A nanobody against a DUF2917 domain protein from Roseateles

The surface covered by the binder is a stretch of β-strand and neighbouring loops on a DUF2917 domain-containing protein from Roseateles. It offers exposed hydrophobic side chains, accessible backbone and a positive charge at one edge. The binder is a nanobody of 115 residues, numbered sequentially along the chain rather than by an antibody scheme. Every structure and outcome described here is computed, not measured.

Target sequence: MDSTITRTEITALPGSQRQQLELPASAASQLLKLRPGQRLLVQVSQGCLWLTRDGHLDDIFLPRGAQLQLQQAGNYRLGAFGPADAAVITSAL

Starting nanobody sequence: QVQLQESGGGLVQAGGSLRLSCAVSGINVKLFFMYWYRQAPGKQRELVAIIALDGEPFYADSAKGRFTISRDNTKNTVYLQMDNLKPEDTAVYYCNAQRGFDEYWGQGTQVTVSS

Predicted structure:
């Protein structure tokens, strides 16, 4: 199934709120749009995150316990790597 | 200076086994997420396996049930045991270490599986 048709868009929340994002292994990737000036901490709480950024070829794989700070505006696609579901916690900086 | 040096590759018949090693100096493997990637000629580099800080492994579908990643903290070395090898496993295999903004790559070891 084409993941772009079934995607859910997620916009980074303002302030220092934390959000938990469930990433089922059976679902299409979820779109996270990061606006200019926004910074987001992504912490992997379950499974392994498969992260891509539109227009870039490098896939990023982050297992449970890893984290990544997103600082460049763009469209990011988040999904689970492997058969297990993933989950991440996002925090606005 | 950080070095990741892979070894253990070679020529093996289909159905055979190989054990790859990634000897690491300059960092402690227990503090890094450790990865194995592979790249076949004309193809993009693809993930094979990950071992997280707590030792939890993650595998690509192509590796599940046949490959086992492990880590020996006393030898500062990461391993990839590859069983039931197939010709499509032919590739250069790379060790990779990541933590925060730090990322290090090895130079790779060739694995060739003949039919």

At the outset, the binder's Phe33, Ile50, Ala52 and Phe58 gather around target Pro63, while its Tyr35 and Leu47 lie against target Phe61. Binder Asp54 and Glu56 form salt bridges with target Arg64, and binder Lys64 rests on target Pro83. Each round mutates the template, meaning the best nanobody so far, and is judged against it.

Round 1. Three mutations are made together: Tyr59→Pro in CDR2, and Gln98→Tyr and Gly100→Phe in CDR3. Tyr59 only grazes target Phe81, and the other two residues have no lasting contact. Computed binding goes up, and this variant becomes the template. Tyr98 now packs against target Leu62 and hydrogen-bonds to the backbone of Gln67, while Phe100 lies on target Leu41 and Gln67. Pro59 remains as peripheral as its predecessor. The two aromatic rings probably help by bringing an idle loop into the interface, although the three contributions cannot be separated.

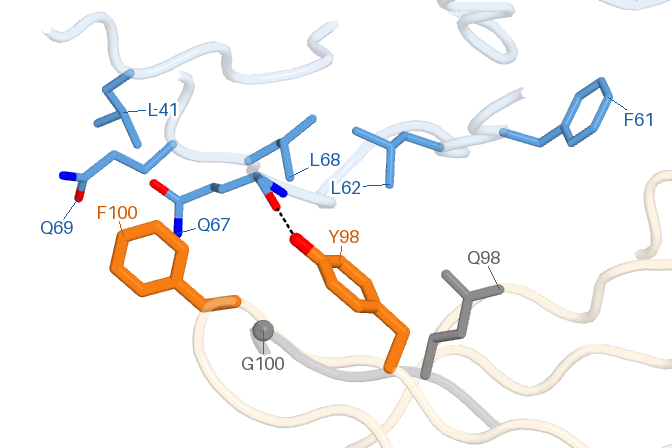
Gly100→Phe and Gln98→Tyr near target Leu41, Leu62 and Gln67, with old side chains in gray, new ones in orange and target residues in blue. These views use one predicted model apiece and draw its polar contacts as dashes; the text goes by what most predictions agree on, which may be fewer bonds.

Round 2. Asp54→Glu lengthens a CDR2 side chain that forms a salt bridge with target Arg64. The mutation is computed to be unfavorable, and the template is kept. Glu54 has the same charge but makes no steady contact. The extra methylene apparently misplaces the carboxylate or leaves it too mobile to pair with the arginine.

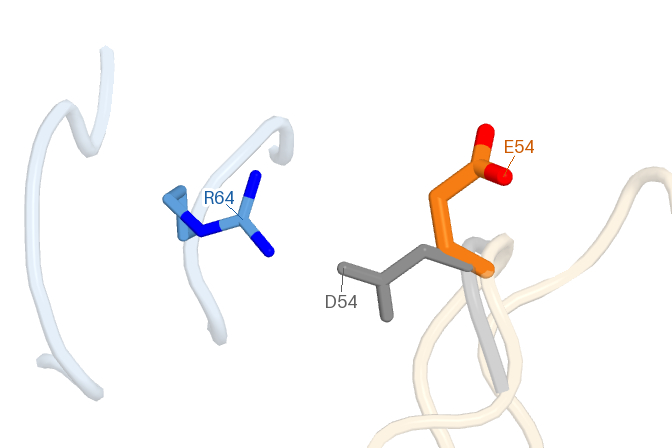
Asp54→Glu beside target Arg64.

Round 3. Phe33→Tyr in CDR1 is combined with Phe58→Tyr in CDR2 and Tyr98→Leu. In the template, Phe33 covers target Pro63, Gly65 and Ala66, Phe58 meets target Gly47, Cys48 and Pro63, and Tyr98 engages target Leu62 and the Gln67 backbone. The combination is predicted to be severely damaging and is dropped. No reliable binding arrangement emerges, so new contacts cannot be described. Leucine cannot supply the hydrogen bond of Tyr98, but the added hydroxyls could also matter.

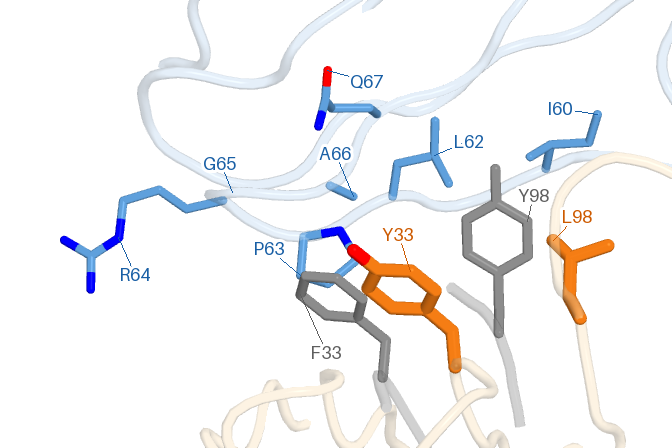
Phe33→Tyr and Tyr98→Leu with target Leu62, Pro63, Gly65, Ala66 and Gln67.

Round 4. Phe58→Val, Tyr98→Phe and Phe100→Ser alter the binder's contacts with target Gly47, Cys48 and Pro63, with Leu62 and Gln67, and with Leu41 and Gln67, respectively. The variant is far inferior by the score and is discarded. Its position on the target is uncertain. Removing two rings and a hydroxyl at once plausibly leaves too little to hold the complex together.

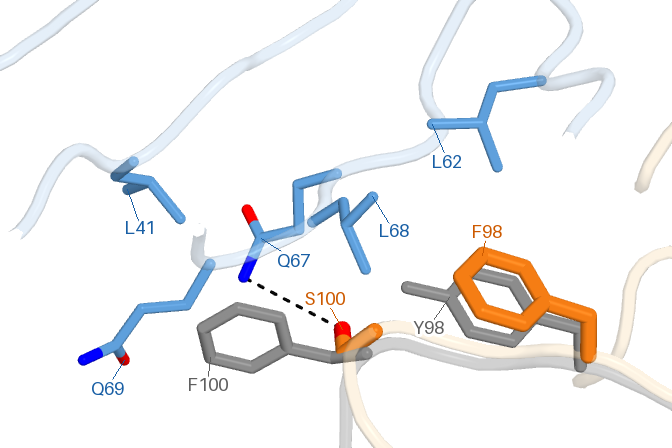
Tyr98→Phe and Phe100→Ser with target Leu41, Leu62 and Gln67.

Round 5. Tyr98→Phe is now made alone, removing just the hydroxyl from the residue that touches target Leu62 and bonds to the Gln67 backbone. Computed binding goes down, so tyrosine stays. Phe98 still packs on the leucine, but the hydrogen bond is gone. This clean comparison suggests that the hydroxyl contributes something beyond the packing of the ring.

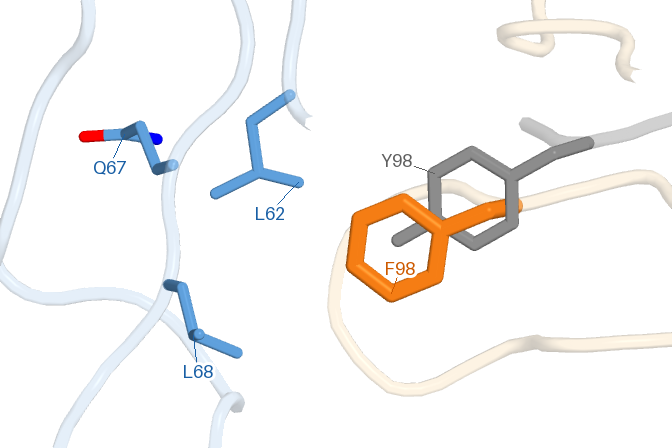
Tyr98→Phe with target Leu62, Gln67 and Leu68.

Round 6. The mutations are Phe33→Tyr, Ile50→Phe and Phe101→Tyr. Phe33 and the CDR2 residue Ile50 both press on target Pro63, whereas Phe101 in CDR3 only brushes target Gln69. The modelled interface deteriorates sharply, and the template stands. The variant cannot be placed with confidence. Two enlarged side chains may crowd the proline, though neither is tested alone.

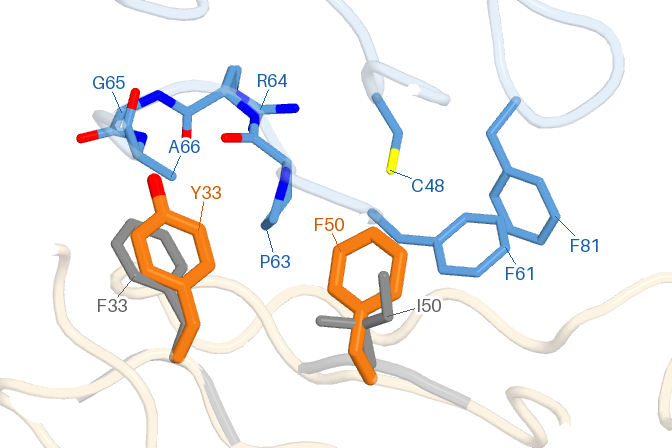
Phe33→Tyr and Ile50→Phe near target Phe61, Pro63, Gly65 and Ala66, with the variant overlaid on the template's pose.

Round 7. Tyr35→Gly removes a CDR1 side chain that both packs on target Phe61 and hydrogen-bonds to its backbone. This single mutation is predicted to be highly damaging and is not kept. No dependable pose remains. Glycine can provide neither interaction, and the size of the loss suggests that Tyr35 anchors the binder on this strand.

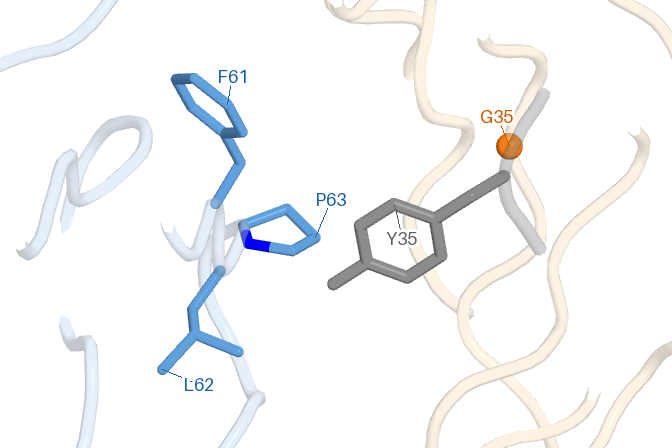
Tyr35→Gly with target Phe61, Leu62 and Pro63.

Round 8. Tyr35→Leu, Tyr98→Phe and Phe100→Trp change the partner of target Phe61 and both CDR3 residues that meet target Gln67. Computed binding falls steeply, leaving the template in place. The model finds no convincing complex. All three replacements are hydrophobic, but both tyrosine hydrogen bonds to the target backbone are forfeited, a likely source of the loss. Tryptophan at position 100 cannot be judged against that background.

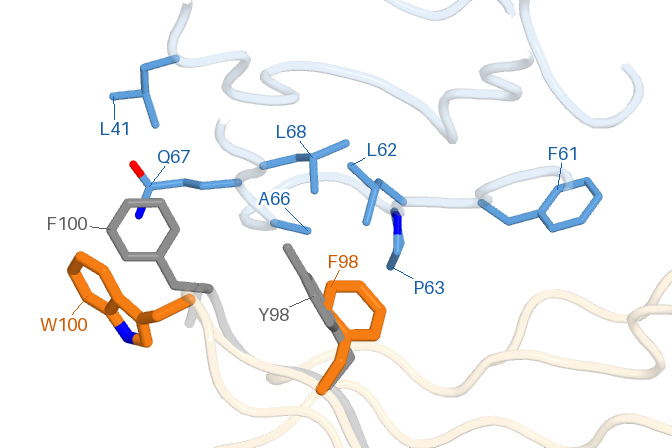
Phe100→Trp and Tyr98→Phe near target Leu41, Leu62 and Gln67, with the variant superimposed on the template's pose.

Round 9. Phe33→Gln, Tyr35→His and Tyr98→Ser put polar residues in place of the rings that cover target Pro63, Phe61 and Leu62, respectively. The set is computed to be strongly unfavorable and is set aside. It yields no trustworthy pose. These side chains can all form hydrogen bonds, but they probably lack the reach and nonpolar area of the originals.

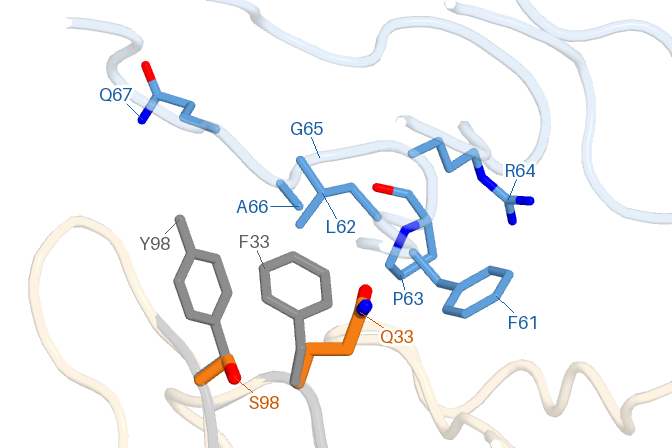
Phe33→Gln and Tyr98→Ser near target Leu62, Pro63, Gly65 and Gln67, with the variant placed in the template's pose.

Round 10. Tyr35→Asn, Phe58→Val and Phe100→His affect contacts with target Phe61, with Gly47, Cys48 and Pro63, and with Leu41 and Gln67. By the score, the variant is much inferior, and the template is unchanged. Where it would sit is unresolved. Losing Tyr35 might suffice, given round 7, so little can be concluded about the valine or histidine.

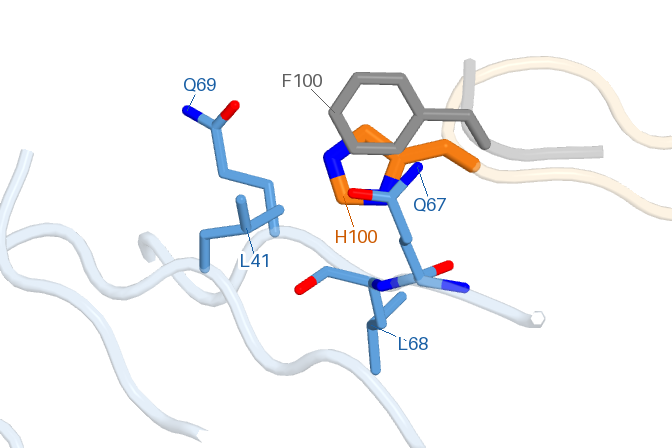
Phe100→His near target Leu41, Gln67, Leu68 and Gln69, with the variant overlaid on the template's pose.

Round 11. Phe58→Tyr is paired with Glu103→Asn in CDR3. Phe58 lies against target Gly47, Cys48 and Pro63, while Glu103 has no steady partner. The modelled interface improves, and both mutations enter the template. Tyr58 keeps Cys48 and Pro63 but leaves Gly47, and Asn103 makes no regular contact. Elsewhere, the binder's framework Arg45 gains a salt bridge with target Asp58, and its Phe100 gains packing on target Gln69. A small shift of the whole binder may explain the benefit, but neither mutation can claim it alone. The result also suggests that Tyr58 was not the main problem in round 3.

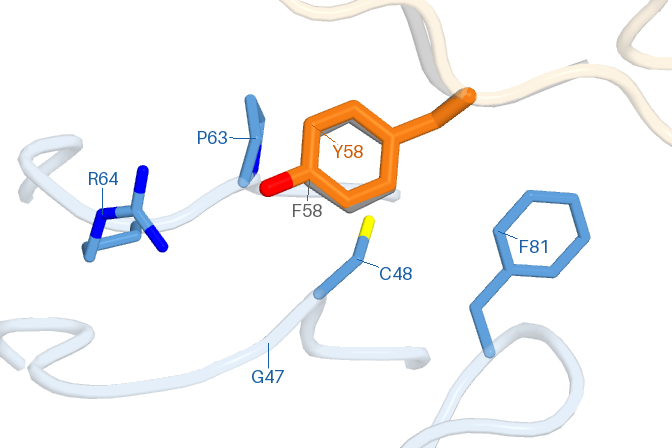
Phe58→Tyr with target Gly47, Cys48 and Pro63.

Round 12. Asp54→Tyr puts a large neutral ring in place of the carboxylate paired with target Arg64. The mutation is predicted to be very damaging, and aspartate is retained. No credible pose is obtained. Tyrosine can stack against arginine in other settings, but this result and round 2 together suggest that the site needs both a negative charge and a short side chain.

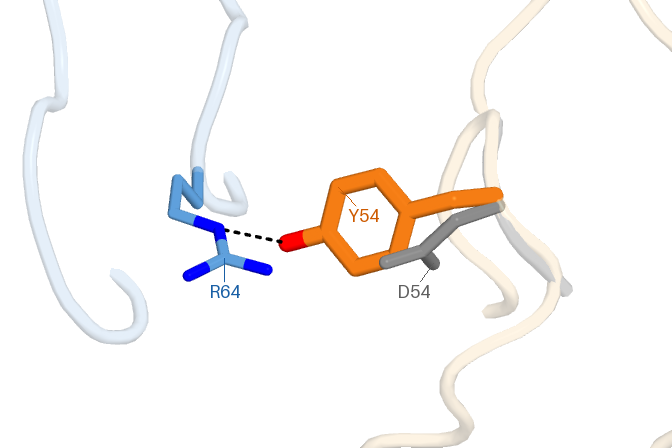
Asp54→Tyr beside target Arg64.

Round 13. Phe33→Met and Phe100→Asp are made together. Phe33 spans target Pro63, Gly65 and Ala66, and Phe100 by now touches target Leu41, Gln67, Leu68 and Gln69. Computed binding drops a long way, and the pair is rejected. Met33 keeps Pro63 and Ala66 but misses Gly65, while Asp100 only skims Gln67. The unmutated Tyr98 also loses its hydrogen bond to the target backbone. A small charged residue seems a poor substitute for the ring at position 100, although the methionine may share the responsibility.

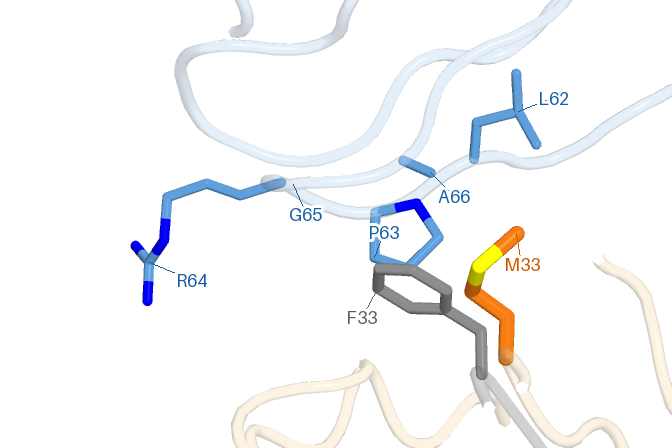
Phe33→Met with target Pro63, Gly65 and Ala66.

Round 14. Phe101→Pro replaces a CDR3 ring that makes only glancing contact with target Gln69. The mutation is predicted to be advantageous, and the variant becomes the template. Pro101 has no steady contact, and its neighbour Phe100 gives up target Leu41 and Leu68. The contacts therefore do not explain the gain. Proline restricts the backbone and might hold the loop in a useful shape, but that is conjecture.

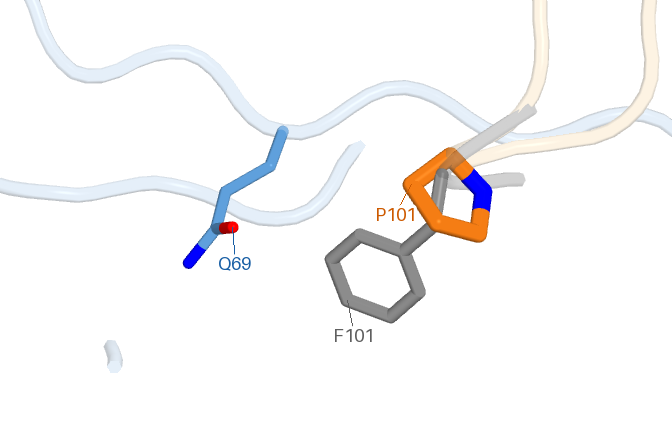
Phe101→Pro beside target Gln69.

Round 15. Phe33→His, Ala52→Val and Tyr98→His alter two residues that pack on target Pro63, one of them the small CDR2 alanine, and the residue that engages target Leu62 and Gln67. The combination is computed to be highly unfavorable and is not adopted. The binder has no well-defined placement. Histidine is smaller and more polar than either ring it replaces, and valine may crowd the proline, but these effects cannot be disentangled.

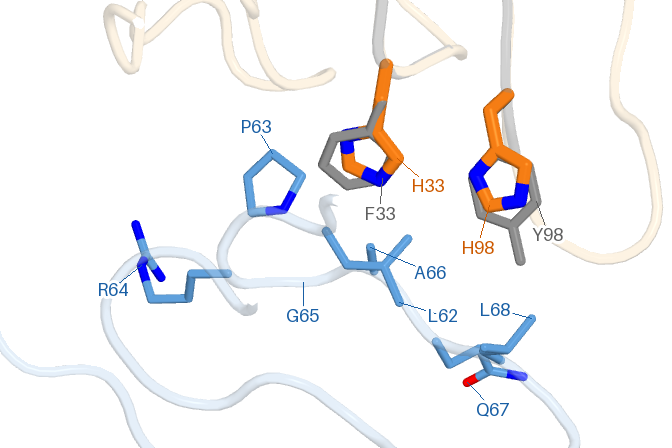
Phe33→His and Tyr98→His near target Leu62, Pro63, Gly65 and Gln67, with the variant superimposed on the template's pose.

Round 16. Tyr35→Gly, at the contact with target Phe61, is combined with Ile50→Leu, at the contact with target Pro63. The modelled interface deteriorates badly, and the template is retained. No pose can be trusted. The outcome resembles that of the glycine alone in round 7, so leucine evidently does not compensate, and its own effect remains unknown.

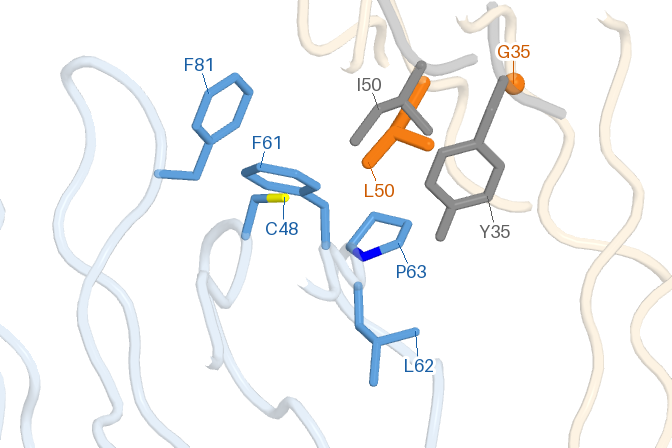
Ile50→Leu and Tyr35→Gly with target Cys48, Phe61 and Pro63.

Round 17. Tyr35→Arg places a long, positively charged side chain where tyrosine contacts the ring and backbone of target Phe61. The variant is markedly inferior by the score and is discarded. Its docking position is unreliable. Arginine can donate hydrogen bonds, but it probably cannot match the way a rigid phenol both packs and positions a donor, and burying its charge would be costly.

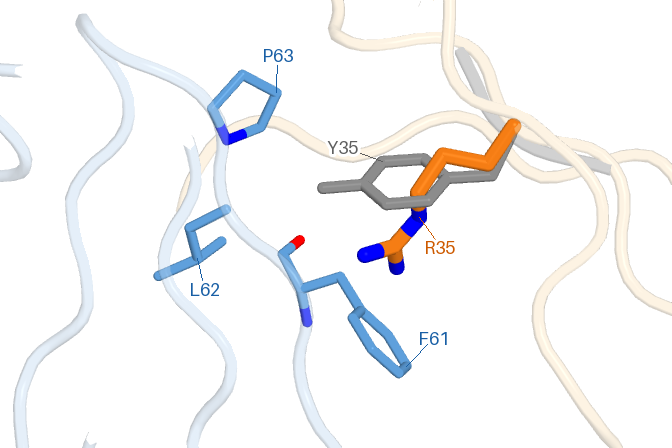
Tyr35→Arg near target Phe61, Leu62 and Pro63, with the variant placed in the template's pose.

Round 18. Phe33→Leu substitutes a branched aliphatic side chain for the ring over target Pro63, Gly65 and Ala66. Computed binding goes down sharply, and phenylalanine stays. Leu33 holds Pro63 and Ala66 but, like Met33 earlier, misses Gly65. A new contact between binder Ile50 and target Phe61 does not make up the difference. Hydrophobicity alone seems insufficient here, perhaps because a flat ring lies better against the exposed backbone of a glycine.

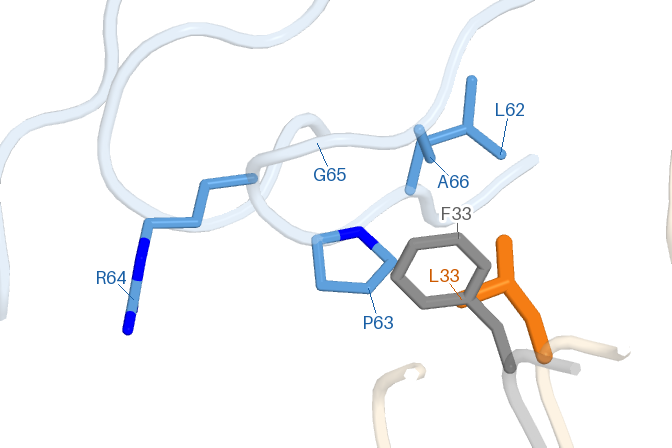
Phe33→Leu with target Pro63, Gly65 and Ala66.

The best design overall is the template from round 14, carrying Phe58→Tyr, Tyr59→Pro, Gln98→Tyr, Gly100→Phe, Phe101→Pro and Glu103→Asn. It is far superior to the starting nanobody by the score, and its interface is predicted with confidence.

Final nanobody sequence: QVQLQESGGGLVQAGGSLRLSCAVSGINVKLFFMYWYRQAPGKQRELVAIIALDGEPYPADSAKGRFTISRDNTKNTVYLQMDNLKPEDTAVYYCNAYRFPDNYWGQGTQVTVSS

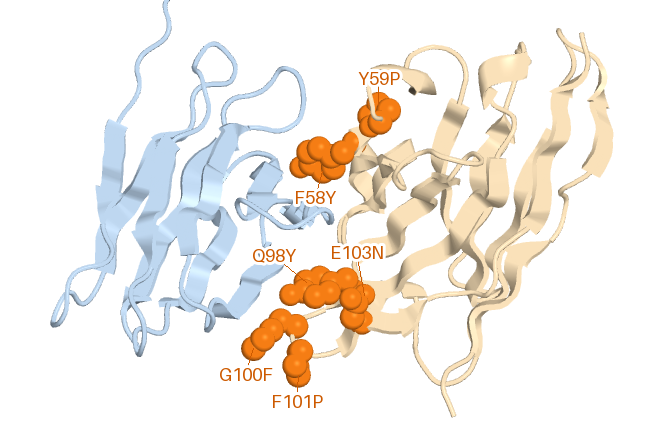
The whole final complex, with the target in pale blue, the binder in pale orange and side chains that differ from the start as orange spheres.

The predictions favor a binder that covers the target from Phe61 to Gln69 with aromatic rings and hydrogen-bonds to its backbone. Binder position 35 calls for tyrosine, which does both at target Phe61, while Leu47 packs alongside on target Phe61 and Phe81. Position 33 favors phenylalanine across target Pro63, Gly65 and Ala66. Ile50, Ala52 and an aromatic residue at 58, tyrosine in the best design, complete the enclosure of that proline. In CDR3, the preferred residues are tyrosine at 98, for target Leu62 and the Gln67 backbone, and phenylalanine at 100, against target Gln67 and Gln69, although the latter is never varied alone. Salt bridges flank this core, from the short binder Asp54 to target Arg64 and from binder Arg45 to target Asp58.

The same predictions argue against replacing Tyr35, exchanging the ring at 33 for an aliphatic chain, removing the hydroxyl at 98, or putting a longer or neutral residue at 54. Changing several core residues at once is consistently unfavorable in these models. There appears to be more freedom at the marginal binder positions 59, 101 and 103, and at 101 the predictions favor proline even though it makes no steady contact with the target.